Student: How does an antibody grip a surface crowded with charged and polar side chains, which water already solvates well? My target is a DUF1330 domain-containing protein from unclassified Pelagibacteraceae.

Target sequence: MKKSKSKVQNMKKGYLIVRINISDTELFKQYPPLSTKAVEKFGGKYLIRGGTFEVVEGKWPAERTTVVEFESFDKAKEFYNSLEYNEAKKVRQESADTDFILIEGY

Starting antibody Fv: VH: QVQLVQSGAEVKKPGASVKVSCKGSGYTFTSHAVHWVRQAPGQRLEWIGEIFVLLDKPRYNQKFKGRVTLTVDISASTAYMELSSLRSEDTAVYYCARGQALIKAFDIWGQGTLVTVSS VL: DVVMTQSPLSLPVTPGEPASISCRSSQSLLKGGRNNRLNWYLQKPGQSPQLLIYGGSNRASGVPDRFSGSGSGTDFTLKISRVEAEDVGVYYCMQKLQGIVTFGQGTKVEIK

The two are predicted to dock like this:
Amino acid sequence: MKKSKSKVQNMKKGYLIVRINISDTELFKQYPPLSTKAVEKFGGKYLIRGGTFEVVEGKWPAERTTVVEFESFDKAKEFYNSLEYNEAKKVRQESADTDFILIEGY
Amino acid sequence: QVQLVQSGAEVKKPGASVKVSCKGSGYTFTSHAVHWVRQAPGQRLEWIGEIFVLLDKPRYNQKFKGRVTLTVDISASTAYMELSSLRSEDTAVYYCARGQALIKAFDIWGQGTLVTVSS
Amino acid sequence: DVVMTQSPLSLPVTPGEPASISCRSSQSLLKGGRNNRLNWYLQKPGQSPQLLIYGGSNRASGVPDRFSGSGSGTDFTLKISRVEAEDVGVYYCMQKLQGIVTFGQGTKVEIK
Repeated sequence: MKKSKSKVQNMKKGYLIVRINISDTELFKQYPPLSTKAVEKFGGKYLIRGGTFEVVEGKWPAERTTVVEFESFDKAKEFYNSLEYNEAKKVRQESADTDFILIEGY
Repeated sequence: QVQLVQSGAEVKKPGASVKVSCKGSGYTFTSHAVHWVRQAPGQRLEWIGEIFVLLDKPRYNQKFKGRVTLTVDISASTAYMELSSLRSEDTAVYYCARGQALIKAFDIWGQGTLVTVSS
Repeated sequence: DVVMTQSPLSLPVTPGEPASISCRSSQSLLKGGRNNRLNWYLQKPGQSPQLLIYGGSNRASGVPDRFSGSGSGTDFTLKISRVEAEDVGVYYCMQKLQGIVTFGQGTKVEIK
């Protein structure tokens, strides 16, 4: 019988899902190194980073999709609002249009 | 209160250089780009370049090739524009402006600095 | 470079009446089918420019609702529903598509 303590320790993950349309390609090159450093500091794991995709129904108006997993929704919020991510955030906002959500996992 | 305050008017001779300062206050200086725009008498606004403060990375209008240098002093919350090899055609009001990354616009402007180039 | 063309270049107006300014770009300013990289600025006499409209149609903070922007792609319009004396000055459209910035020629609005 599994310990109930291990079930309690498996908290819902937190995710960011970002749809990115790059407008300033030269400036955008500065973003991945900065965002990677910030994501790693907050224990994030890249699950999807600009992966090839196919639109099978509806619309997905993005050149690039990124998904990052964090240990909790609160940790994802801490990441987004952190000083460490702020540098990357401004580079991304200047160089691209994005739809950026934070979402709690199942 | 968010503001950009520029250095005072300058009178220069052809061939000299000018360095205009732009001090930002009331906001996180490193979270924005600083743009430089000039306006010669009776002429349209003309973009000179930008510096993305946090990265200390300038980008220039090619028209000013090799004559303009944009720098920042983060500890002083101040941006600088230096224009060298001045010509009479460089007589203009020089503005700094704060870039707002999310809306891709210049939301705060300095008061302008008149640079007069005459012999 | 993206060329920005405004019309008219001079616009005498009567207070209380509407005004309309056109701006055309040499290439589409619409990125990703959603966002137009077009801004409008007002430079009042003796003053620095001030932001009026960003993204083609969004009013900047503190800008009265008598100002509106419309259009998409290459053709944009700034409208003033009822011109007031304080609205005199030169209006500029500006593009910032890929980091290089260009302005229109300006439209001088003045009371006739």

Tutor: It has to repay the cost of displacing that water, through packing and well-placed polar partners. All the structures and binding effects we discuss are computed, not measured. H: and L: mark the binder's heavy and light chains, target residues have no prefix, and numbering runs sequentially along each chain. Each step is compared with the best design so far.

Student: Tighter or looser binding after L:K31Y/L:N35K?

Tutor: Looser, by prediction, so the start stays. In CDR-L1, the tyrosine hydrogen-bonds to the backbone from N21 to S23 but gives up the lysine's salt bridge to E63. L:K35 replaces a hydrogen bond to D97 with a salt bridge, while H:K104 loses its own bridge there. The two lysines may compete, though neither swap can be blamed alone.

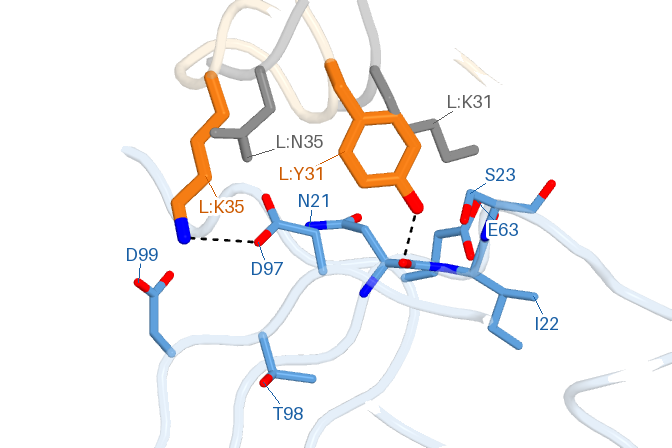
L:K31Y/L:N35K near N21, I22, S23, E63 and D97, with old side chains gray, new ones orange and target residues blue. Each close-up shows one of several predicted models, with close polar atoms joined by dashes; some don't hold up in repeat predictions, and the text doesn't count them.

Student: Evaluate the effect of H:S31K on affinity.

Tutor: No discernible effect is predicted, and it isn't kept. This CDR-H1 serine only grazes N86 and K90, and lysine does the same.

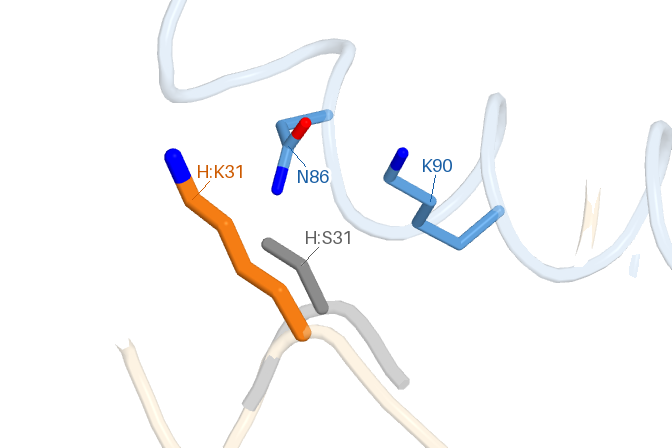
H:S31K beside N86 and K90.

Student: Would ordering H:S31D give me a better binder than I have now?

Tutor: Yes, a better predicted binder, and we carry it forward. Aspartate turns that glancing contact into packing and a salt bridge with K90, so complementary charge is the likely reason. Nearby, H:F52 gains contact with L27 and H:L54 with K90, while H:K57 leaves Q30 and H:A101 leaves E94.

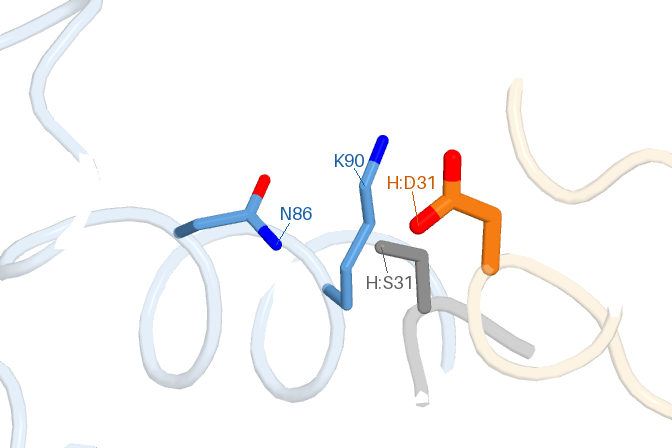
H:S31D beside N86 and K90.

Student: Identify the impact of H:F106L on binding strength.

Tutor: Computed strength is unaffected, so phenylalanine stays. Neither side chain at this CDR-H3 position makes lasting contact with the target.

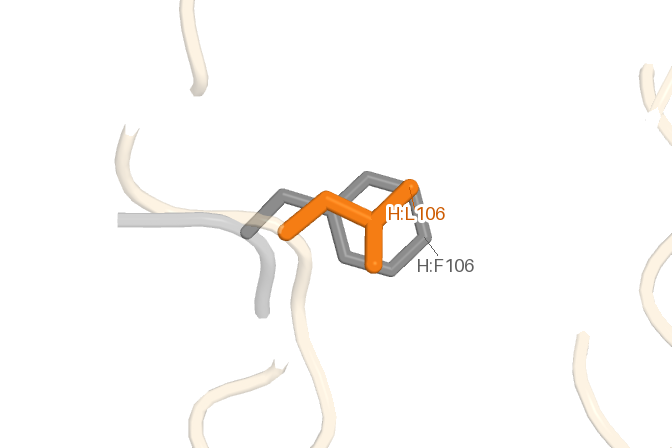
H:F106L, with no target residue close enough to draw.

Student: Is binding preserved in the H:F52V variant?

Tutor: No, it's predicted to be reduced, and the swap is dropped. The CDR-H2 ring lies against the helical residues L27, K90, V91 and E94, whereas valine reaches only E94. Even charged side chains offer hydrocarbon stems for packing, and valine is probably too short to span them. New contacts elsewhere, including a backbone hydrogen bond from L:G99 to D24, apparently don't compensate.

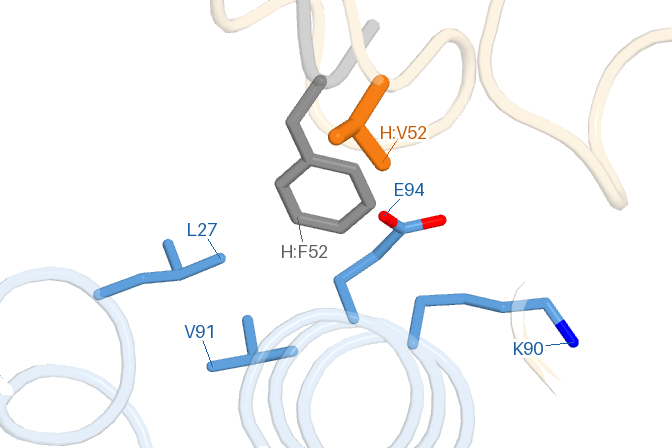
H:F52V among L27, K90, V91 and E94.

Student: Does H:A33M/L:R37K make this a weaker binder?

Tutor: No, a stronger one in the model, and both swaps are kept. In CDR-H1, methionine rests against E94, which alanine hardly reaches. H:A101 also regains E94, and H:E50 no longer sits near that like charge. In CDR-L1, lysine keeps arginine's salt bridge to D97. Better surroundings for E94 are a plausible explanation, but the swaps arrive together and share the credit.

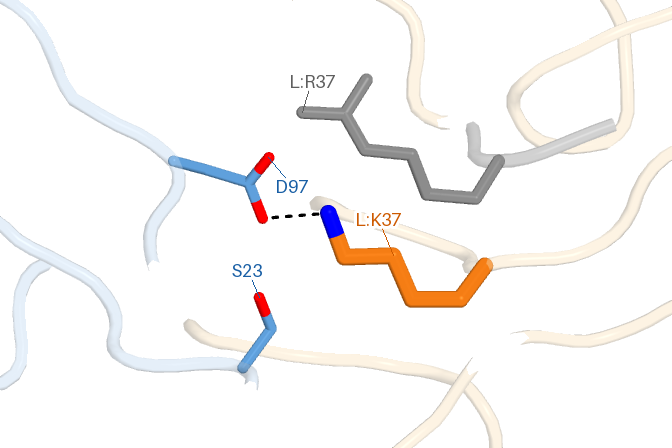
L:R37K beside S23 and D97.

Student: Tighter or looser after L:R34K?

Tutor: Neither, really, in the prediction, so arginine stays. Both residues at this CDR-L1 position pair with D99 and sit near the positive R19, leaving the same mix of attraction and repulsion.

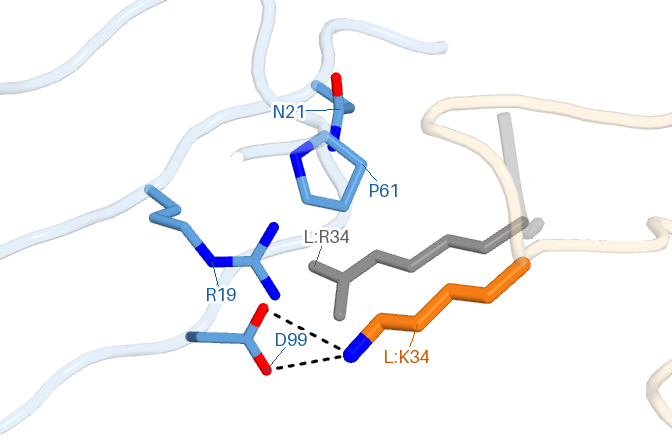
L:R34K near R19, N21, P61 and D99.

Student: Evaluate the effect of H:F52A/L:G32D on affinity.

Tutor: Predicted affinity decreases sharply, and neither swap is kept. Alanine loses all the ring's contacts, and H:L54 comes off K90. In CDR-L1, aspartate packs against and hydrogen-bonds to N21, which glycine only brushes. Given the valine result, I suspect the missing ring, although this step can't separate the two effects.

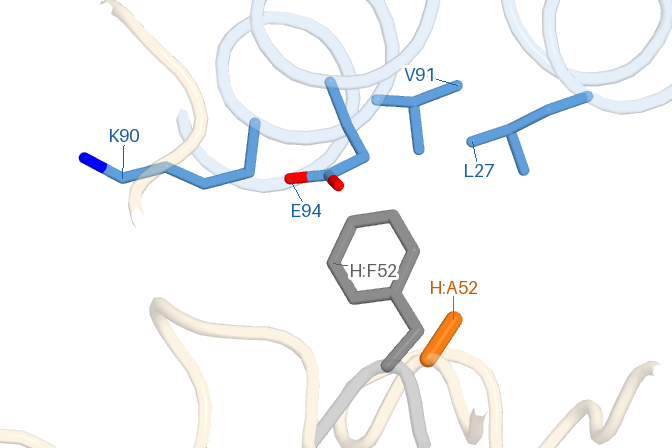
H:F52A with L27, K90, V91 and E94.

Student: Would ordering L:K37V give me a better binder?

Tutor: No, an equivalent one is expected, and lysine stays. Valine forfeits the salt bridge to D97, and L:K31 loses its hydrogen bond to the I22 backbone. The contacts don't explain why this costs so little, though exposed salt bridges often barely repay their desolvation.

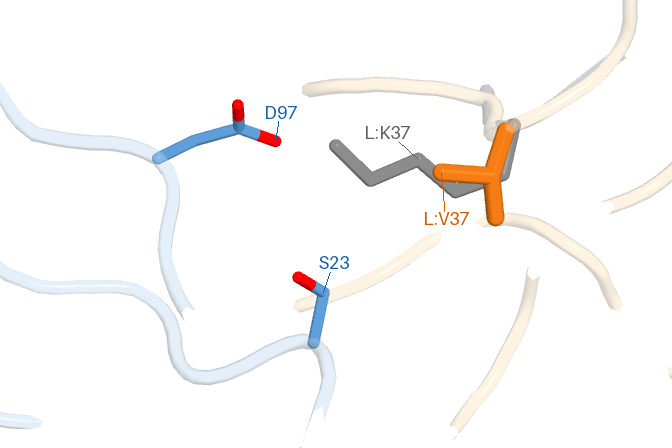
L:K37V near S23 and D97.

Student: What impact does L:G32E have on binding strength?

Tutor: Modelled strength is unaffected, so we keep glycine. Where glycine just skims N21 and P61, glutamate lies against both, plus A62 and E63. It also brings its negative charge close to E63, which may cancel the benefit.

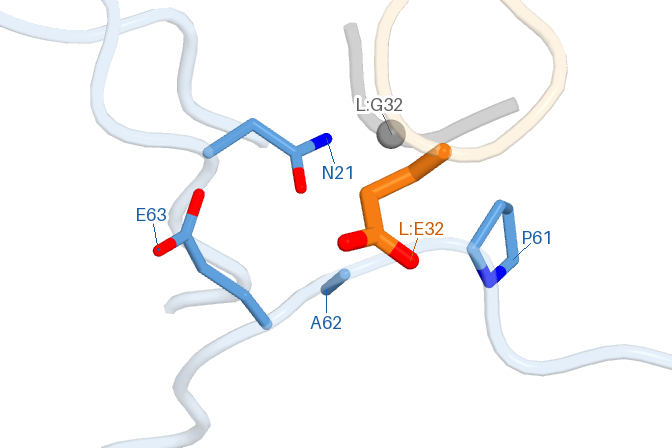
L:G32E beside N21, P61, A62 and E63.

Student: With H:M33 and L:K37 now in place, is binding preserved in the H:F52V variant?

Tutor: No, predicted binding is again reduced, and phenylalanine stays. This time valine holds only L27, losing K90, V91 and E94. In both backgrounds it covers just part of the patch that the ring spans.

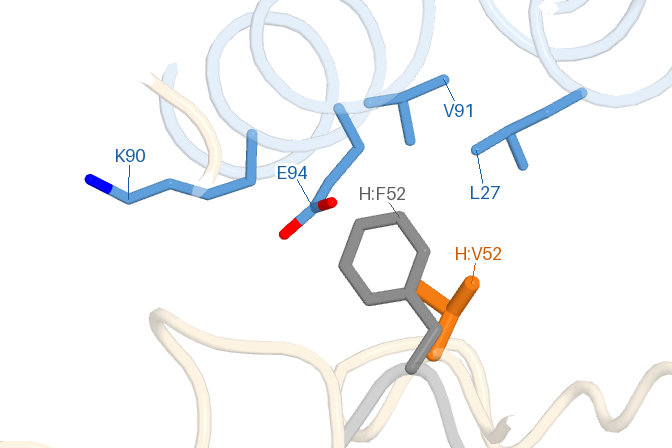
H:F52V with L27, K90, V91 and E94.

Student: Does L:N35G make the binder weaker?

Tutor: No, computed binding is unchanged, and the swap isn't adopted. Asparagine leans on D97 while glycine has no stable contact, suggesting that this packing contributes little.

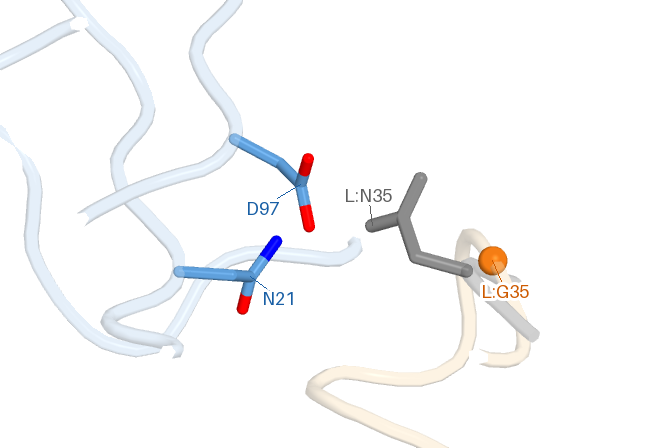
L:N35G near N21 and D97.

Student: Tighter or looser after L:L97T/L:G99K?

Tutor: Looser, the model says, so both are dropped. In CDR-L3, L:L97 lightly touches S23, and L:G99 brushes S23 and D24. Neither replacement engages the target, and L:N35 and L:K37 both lose D97. Those contacts look dispensable singly, so the cause is unclear. Replacing a flexible glycine might alter the loop's shape.

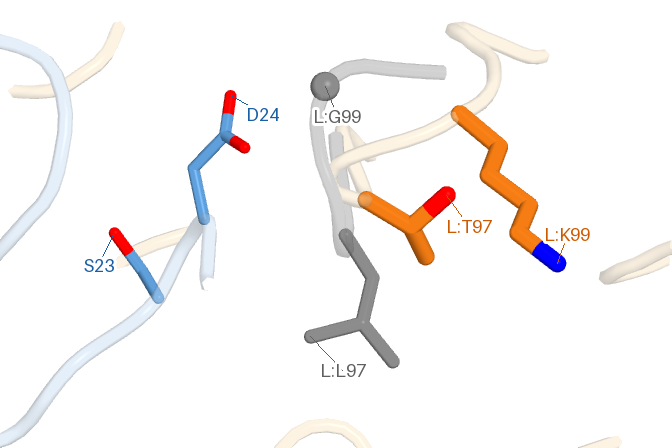
L:L97T/L:G99K near S23 and D24.

Student: Evaluate the effect of H:D31I on affinity.

Tutor: Predicted affinity decreases greatly, so aspartate stays. Isoleucine still touches K90 but cannot form the salt bridge. Elsewhere, L:N35 loses D97 and L:K31 gains packing against E63. Serine and lysine also trail aspartate at this position, which points to the charge pair. The size of this drop may also reflect a bulky, branched group crowding K90 without offering it a partner.

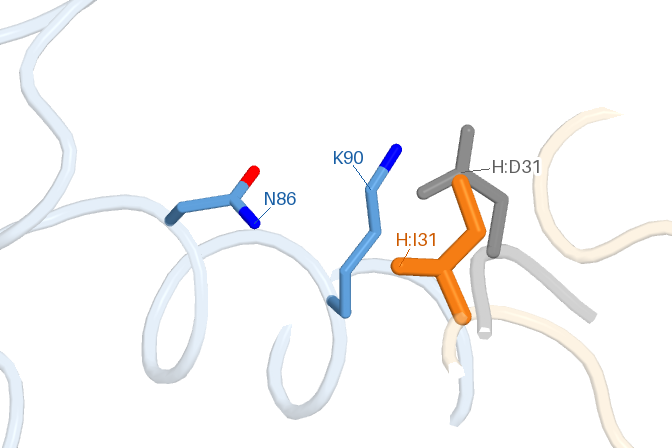
H:D31I beside N86 and K90.

Student: Would ordering H:F52N/H:L55G give me a better binder?

Tutor: No, a much worse one by prediction, and neither swap is kept. Asparagine only skims L27 and V91 in place of the ring's broad contact, and glycine removes leucine's packing against E87. K90 also loses both H:L54 and its salt bridge with H:D31. Stripping CDR-H2 seems to unsettle neighboring contacts, though each swap's share is unknown.

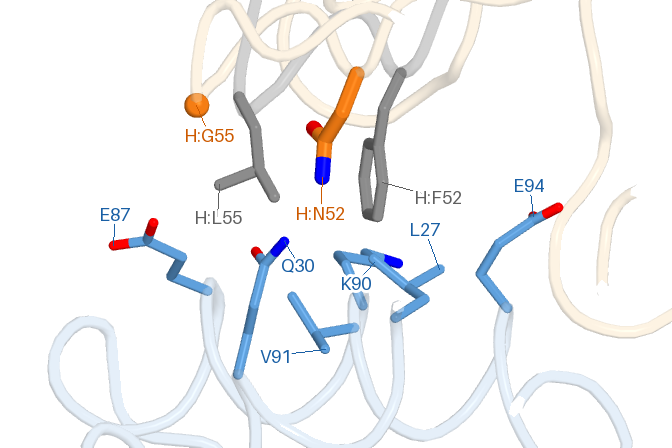
H:F52N/H:L55G near L27, E87, K90, V91 and E94.

Student: Identify the impact of L:K31L on binding strength.

Tutor: Predicted strength increases, making this the best design so far. Leucine gives up the E63 salt bridge and the hydrogen bond to the I22 backbone, and settles against N21, I22, S23 and D97. L:N35 gains a hydrogen bond to D97, and L:L97 now rests on S23. A snug fit with no charge to desolvate may outweigh the lost polar bonds. Tyrosine also packs here, but its pairing with L:N35K prevents a clean comparison.

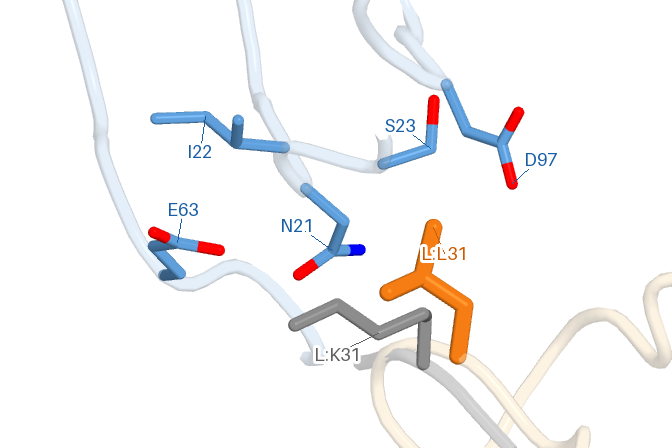
L:K31L among N21, I22, S23, E63 and D97.

Student: Which design is best overall?

Tutor: The one carrying H:S31D/H:A33M/L:K31L/L:R37K. It is predicted to bind far better than the start, with a confidently modelled interface.

Final sequence: VH: QVQLVQSGAEVKKPGASVKVSCKGSGYTFTDHMVHWVRQAPGQRLEWIGEIFVLLDKPRYNQKFKGRVTLTVDISASTAYMELSSLRSEDTAVYYCARGQALIKAFDIWGQGTLVTVSS VL: DVVMTQSPLSLPVTPGEPASISCRSSQSLLLGGRNNKLNWYLQKPGQSPQLLIYGGSNRASGVPDRFSGSGSGTDFTLKISRVEAEDVGVYYCMQKLQGIVTFGQGTKVEIK

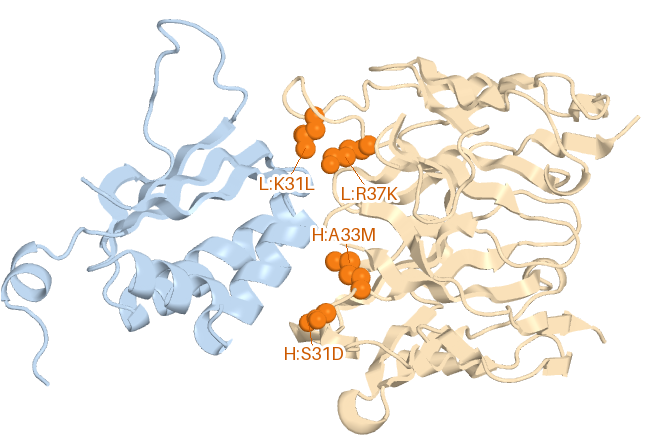
The whole final complex, with the target pale blue, the binder pale orange and side chains that differ from the start as orange spheres.

Student: So what does this target want from a binder?

Tutor: On its helices, the predictions favor a large hydrophobic ring, H:F52, across L27, K90, V91 and E94, and an acid, H:D31, paired with K90. Around them, H:L54 and H:L55 cover E87, and H:M33 meets E94, though its benefit appears only alongside L:K37. Against N21 to S23, they favor leucine over lysine at light-chain position 31.

The target's acids meet basic partners in the model: D24 has H:R59, D97 has H:K104 and L:K37, and D99 has L:R34. Not every bridge matters, since the one from L:K37 can go at no evident predicted cost, and extra contact beside a like charge, as with L:G32E, brings no computed gain. The predictions argue against shrinking H:F52, trading H:D31 for a hydrophobe, or making the paired swaps L:K31Y/L:N35K and L:L97T/L:G99K.